# Minibinder variants against thiamine pyrimidine synthase

The target was thiamine pyrimidine synthase from Alphaproteobacteria.

Target sequence: MKWHRRSFLASLALCCAAAPGSTRAAETPSLPVVRLKLGWIANVQYAGEWIALDRGFFRDQGLDVTWTAGGPNAPDPAVMLAAGRADLSYMSWLPFLDAVARGNDLVILGTEMPRNPLGVISLPAHPVRVPRDLLGLRILAQGVNETTSINAVLAIAGLPRQWTFVPAGFAPDPLLDGQGDAFVGFDTNQKLTLEMMGLKQDRDFIFTNFADLGFVTPAALLVTTRAYLTQNRPRVVAFLRALIQGWTFNETDPAVAARLVVEKYGEDYGFDLDQQILQNRSQIPFTHYRGMPSRPLLSLDRDMMAGPMYAAARAAGRTALPDIDRIADFTVVPEAFKGI

Starting binder: SEEKVDLSPKAGIQSEQIVQGSKSVLNIVTDVAKNHPELMDDEGKEIYAKFKKLFEKFEKSGGVITKKEMKELQESFQKLFALAQKLMAKLAQ

All structures and effects on binding described here were computed by prediction, and none was measured at the bench.

## 1. Gly12Asn

The Gly12Asn variant was predicted to bind about as well as the starting design, which remained the template, the best design so far. In the loop before the binder's helix 1, Gly12 had hydrogen-bonded to target Asp272 through its backbone. Asn12 bonded to Asp272 with its side chain and rested against it, but binder Ser15 lost its side-chain bond to the same aspartate, so gain and loss may have cancelled.

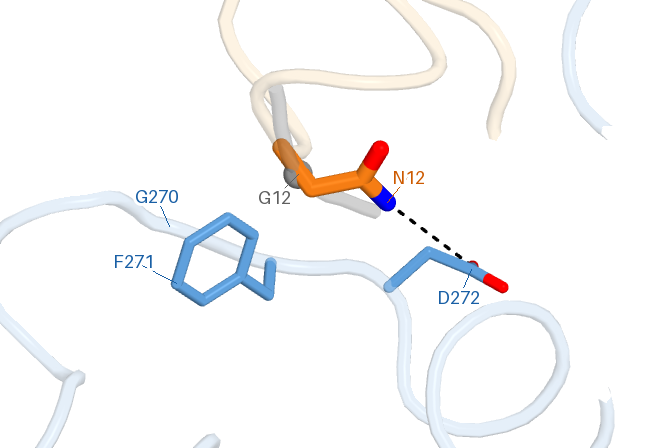
Gly12Asn beside target Gly270, Phe271 and Asp272, with the old side chain in gray, the new one in orange and target residues in blue. Here and below, any dashes link polar atoms that lie close in one sampled model; the text counts only contacts that most of the models share.

## 2. Gln14Thr

Gln14Thr was predicted to make a better binder, and this variant became the template. Near the start of helix 1, Gln14 had lain against target Phe271, Asp272 and Gln275, with side-chain hydrogen bonds to Gln275 and the Asp272 backbone. Thr14 gave up those bonds, kept its own backbone bond to Asp272, and packed against Met196 and Gln275. A compact, branched side chain probably fitted here better than a long, flexible amide.

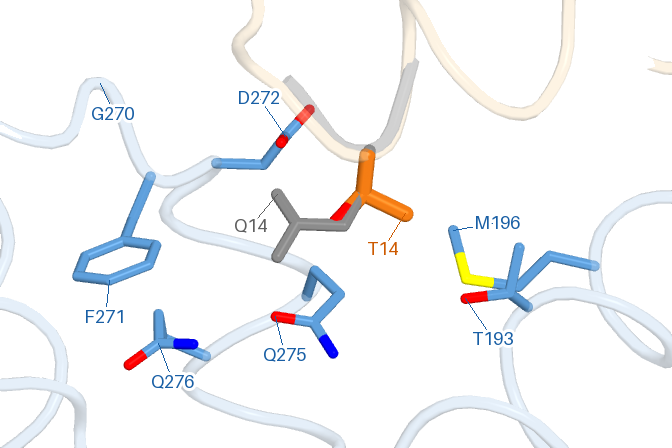
Gln14Thr among target Met196, Phe271, Asp272 and Gln275.

## 3. Ser15His, Ile28Gly, Gln74Leu

With Ser15His, Ile28Gly and Gln74Leu, predicted binding fell sharply, and the template was kept. No reliable placement of the binder emerged. In the template, helix 1 had Ser15 bonded to target Asp272 and Ile28 against Asp177, while Gln74 in helix 3 bonded to the Met196 backbone. Histidine might have crowded Asp272, glycine removes packing and tends to weaken helices, and leucine cannot form side-chain hydrogen bonds. Any of these could have contributed.

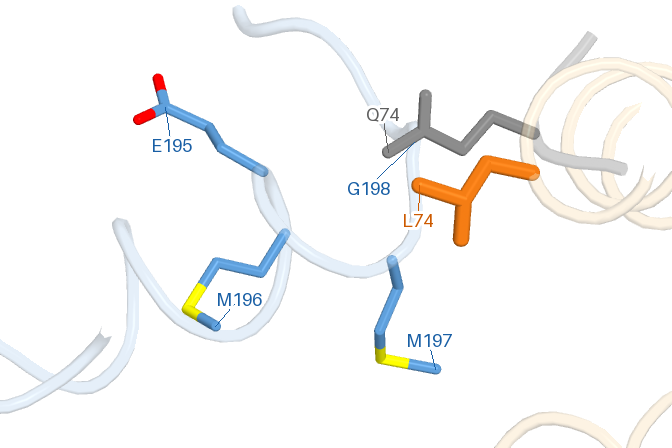
Gln74Leu beside target Met196, Met197 and Gly198.

## 4. Ser15Ala, Ser22Met, Ser24Lys, Gln74Lys

Ser15Ala, Ser22Met, Ser24Lys and Gln74Lys tightened the binder's modelled hold on the target, and all were carried forward. Along helix 1, Ala15 lost the serine's side-chain bond to target Asp272 but kept the backbone one. Met22 packed against Met197, which serine had only grazed. Lys24 retained the contact with Asp177 and added a salt bridge to Asp173. In helix 3, Lys74 reproduced the glutamine's contacts with target residues 196–198. Greasy packing on a methionine and a positive charge beside acidic residues both made chemical sense, but their contributions could not be separated.

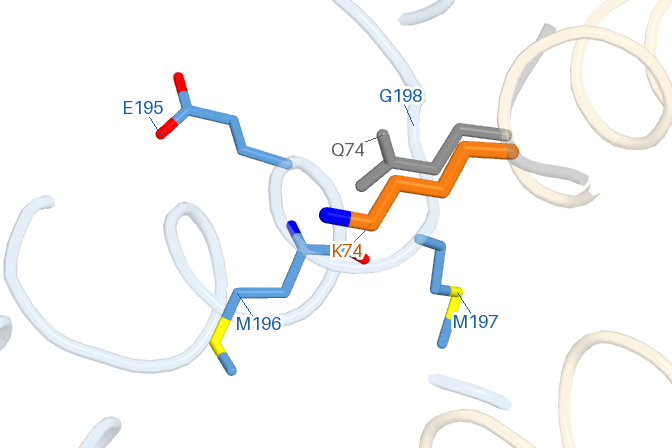
Gln74Lys beside target Glu195, Met196, Met197 and Gly198.

## 5. Thr14Leu

The Thr14Leu variant lost to the template on predicted affinity and was dropped. In this template, Thr14 touched target Met196, Asp272 and Gln275, and bonded to Asp272 through both backbone and hydroxyl. Leu14 retained only the contact with Gln275, and its binder neighbours Ile13 and Ala15 also lost their backbone bonds to Asp272. The aspartate appeared to cap the start of helix 1, and the bulkier leucine probably pushed that turn away.

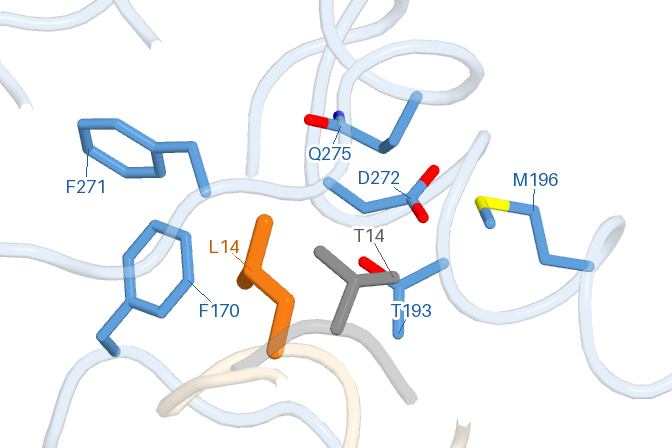
Thr14Leu among target Met196, Phe271, Asp272 and Gln275.

## 6. Ala11Asn, Ile13Phe, Gln17Phe, Lys24Arg

The variant with Ala11Asn, Ile13Phe, Gln17Phe and Lys24Arg was a worse binder in the prediction, so the template stood. Loop residue 11 remained at the fringe of the interface. In helix 1, Phe17 lay on target Ala171 as glutamine had, and Arg24 extended the salt bridging from Asp173 to Asp177. Phe13 kept the contacts with Phe170 and the Gly270 backbone but exchanged Phe271 for Tyr269. Binder residues 13 and 14 both lost their hydrogen bonds to Asp272, which may have outweighed the extra charge pairing.

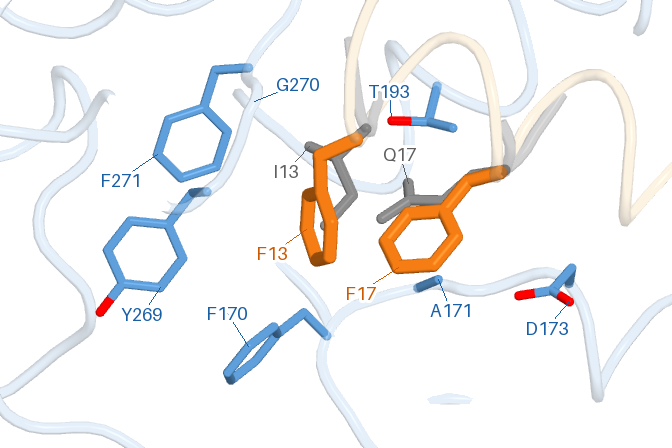
Ile13Phe and Gln17Phe near target Phe170, Ala171, Tyr269, Gly270 and Phe271.

## 7. Ala11Asn, Ala15Tyr, Gly21Arg, Phe81Thr

Ala11Asn, Ala15Tyr, Gly21Arg and Phe81Thr were predicted to make a far poorer binder and were discarded. The complex was too uncertain to read new contacts from. In helix 1, large side chains replaced Ala15, beside target Asp272, and Gly21, which had skimmed Asp173, Leu176 and Met197. In helix 3, threonine replaced a ring that had covered target Leu123, Leu176 and Leu199. Crowding and lost hydrophobic packing were both plausible causes.

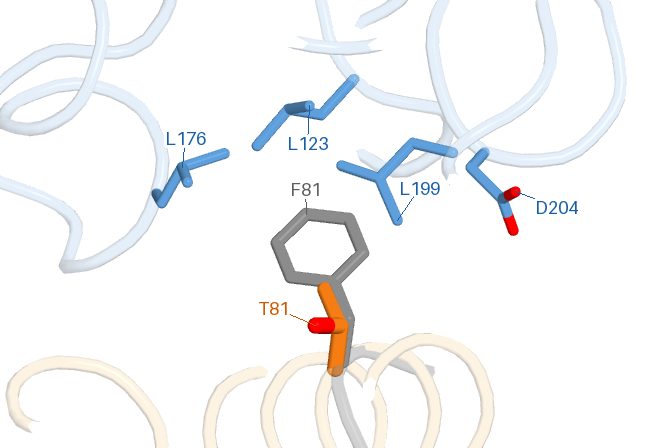
Phe81Thr, with the variant laid onto the template's pose, near target Leu123, Leu176, Leu199 and Asp204.

## 8. Thr14Ser, Met70Trp, Gln85Leu

With Thr14Ser, Met70Trp and Gln85Leu, computed binding went down steeply, and the template stayed. Ser14 still touched target Asp272 and Gln275, but lost threonine's Met196 contact and its hydrogen bonds to Asp272. In helix 3, Trp70 only brushed Met196, as methionine had, Leu85 found Pro124, and Lys74 lost its bond to the Met196 backbone. Threonine's methyl group may have helped seat helix 1, though this variant did not test that alone.

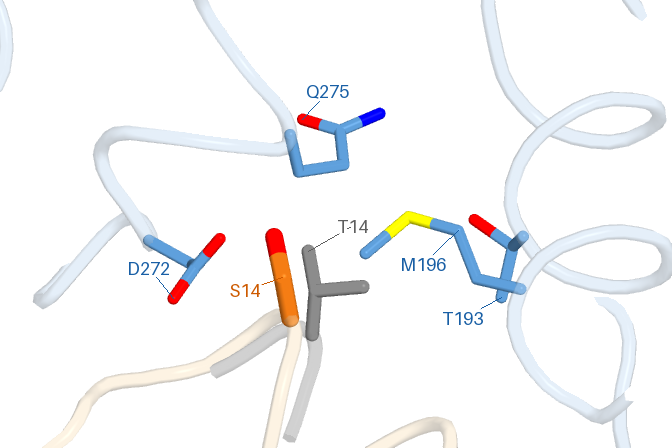
Thr14Ser among target Thr193, Met196, Asp272 and Gln275.

## 9. Asp6Ser, Ile13Met, Ile28Val

Asp6Ser, Ile13Met and Ile28Val left the predicted hold about as it was, and were not adopted. Binder residue 6, in a strand, made no lasting contact either way. Met13 preserved isoleucine's packing on target Phe170 and Phe271 and its backbone bonds to Gly270 and Asp272, suggesting room for another aliphatic side chain. Val28 stayed against Asp177. Binder Val25 and Gln85 gained contacts with Leu176, and Met88 with Asp177, without evident net benefit.

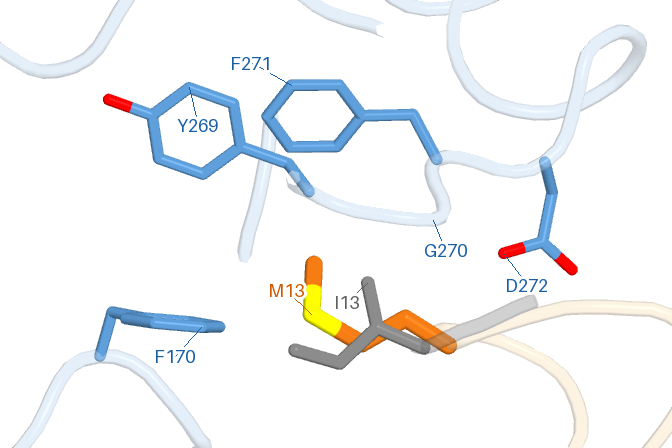
Ile13Met beside target Phe170, Gly270, Phe271 and Asp272.

## 10. Phe77Tyr

The Phe77Tyr variant lost heavily on predicted affinity and was set aside. Phe77, in helix 3, had packed against target Met197 and Leu199, whereas Tyr77 touched only Leu199. The sole chemical difference was a hydroxyl, which probably found neither room nor a hydrogen-bonding partner in this greasy patch.

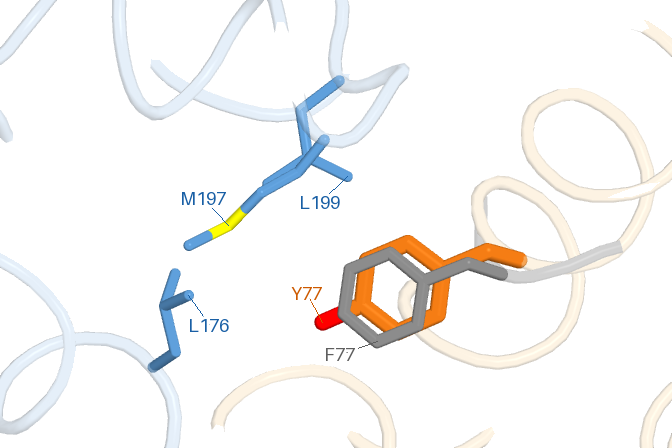
Phe77Tyr near target Leu176, Met197 and Leu199.

## 11. Lys74Ser

The Lys74Ser variant was predicted to be about as good a binder as the template, which kept its lysine. Lys74 had bonded to the backbone of target Met196 and lain along Met197 and Gly198, while the short serine scarcely reached them. These helix 3 contacts apparently contributed little.

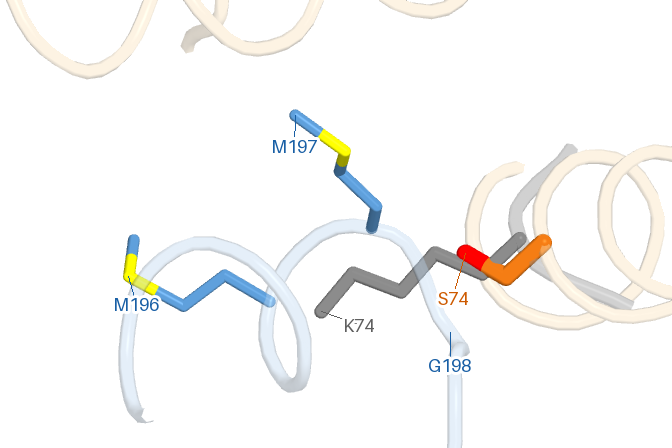
Lys74Ser beside target Met196, Met197 and Gly198.

## 12. Gln17Met, Ile28Val, Phe58Leu

Gln17Met, Ile28Val and Phe58Leu were predicted to give a better binder, and the variant became the template. Where Gln17 had touched only target Ala171, the more hydrophobic Met17 also reached Phe170. Val28 remained against Asp177, and residue 58, in the binder's helix 2, had no stable target contact before or after. Binder Lys74 lost its bond to Met196, while Val25, Gln85 and Met88 gained the contacts seen in variant 9. Since that variant also carried Ile28Val and only tied, Met17 was an attractive explanation, although an indirect effect of Leu58 could not be excluded.

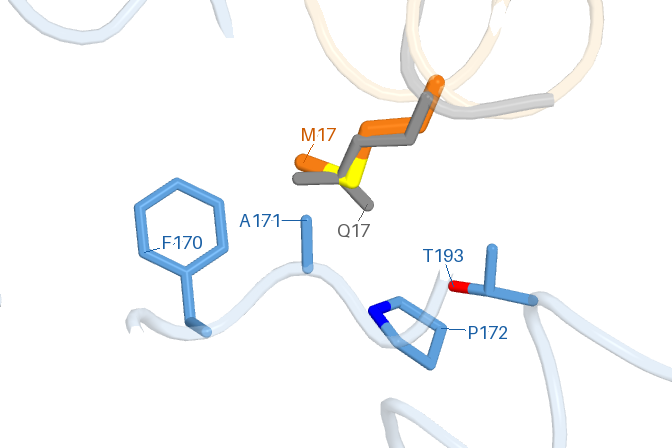
Gln17Met beside target Phe170, Ala171, Pro172 and Thr193.

## 13. Ile13Phe, Ala15Val, Phe81Tyr

With Ile13Phe, Ala15Val and Phe81Tyr, predicted binding dropped a long way, and the template was retained. The binder could not be placed with confidence. The first two changes added bulk where helix 1 met target Gly270 and Asp272, and the third brought a hydroxyl to the leucine patch under helix 3. Either site, or both, might have been disrupted.

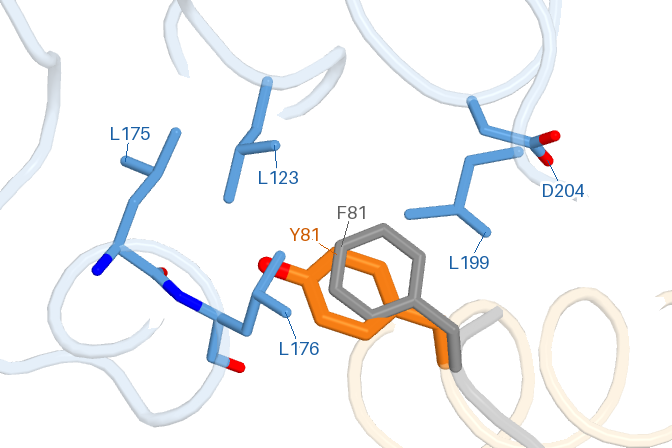
Phe81Tyr, with the variant laid onto the template's pose, near target Leu123, Leu176, Leu199 and Asp204.

## 14. Phe81Leu

Phe81Leu left the modelled hold far looser and was not kept. Phe81 had spanned target Leu123, Leu176, Leu199 and Asp204. With leucine the binder shifted position, residue 81 made no persistent contact, and binder Gln85 and Met88 let go of Leu176 and Asp177. Hydrophobicity alone seemed insufficient, and the broad, flat ring was probably needed to anchor helix 3.

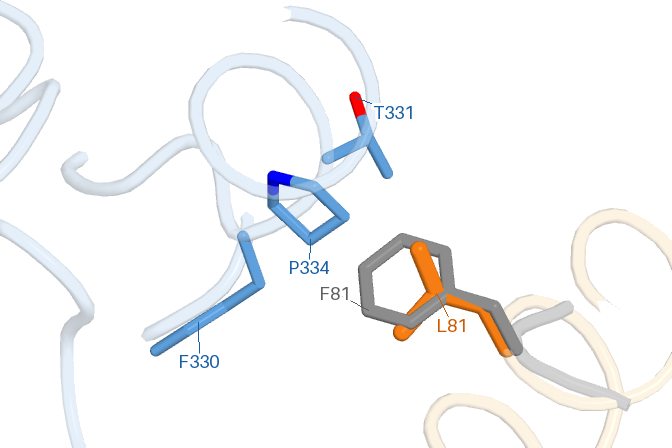
Phe81Leu, with the template laid onto the variant's pose, near target Phe330, Thr331 and Pro334.

## What the target asks of a binder

The best design was variant 12, which carried Gln14Thr, Ser15Ala, Gln17Met, Ser22Met, Ser24Lys, Ile28Val, Phe58Leu and Gln74Lys. It had a confidently modelled interface and was predicted to bind far better than the starting design.

Final binder: SEEKVDLSPKAGITAEMIVQGMKKVLNVVTDVAKNHPELMDDEGKEIYAKFKKLFEKLEKSGGVITKKEMKELKESFQKLFALAQKLMAKLAQ

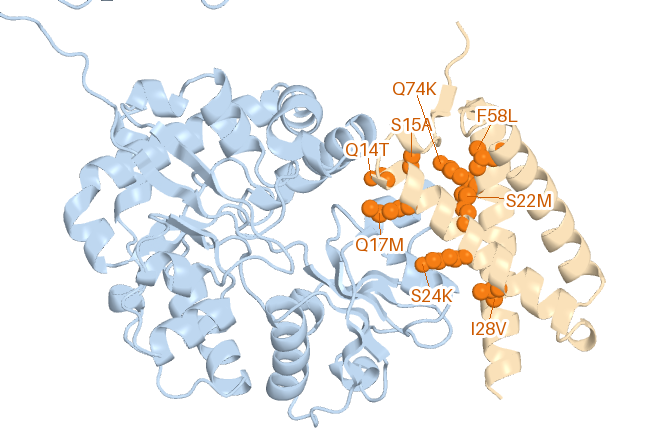
The final complex, with the target in pale blue, the binder in pale orange and side chains that differ from the start as orange spheres.

The predictions favored phenylalanine at binder positions 77 and 81, against the target's hydrophobic patch of Leu123, Leu176, Met197 and Leu199. Tyrosine at 77 and leucine at 81 were each very costly alone, whereas position 74 tolerated a much shorter side chain.

They also favored keeping the backbone of binder residues 13–15 bonded to target Gly270 and Asp272, with threonine at 14 in preference to glutamine or leucine. On the weaker evidence of combined changes, they favored isoleucine or methionine over phenylalanine at 13, alanine or serine over anything bulkier at 15, methionines at 17 and 22 against target Phe170 and Met197, and a positive charge at 24 facing Asp173.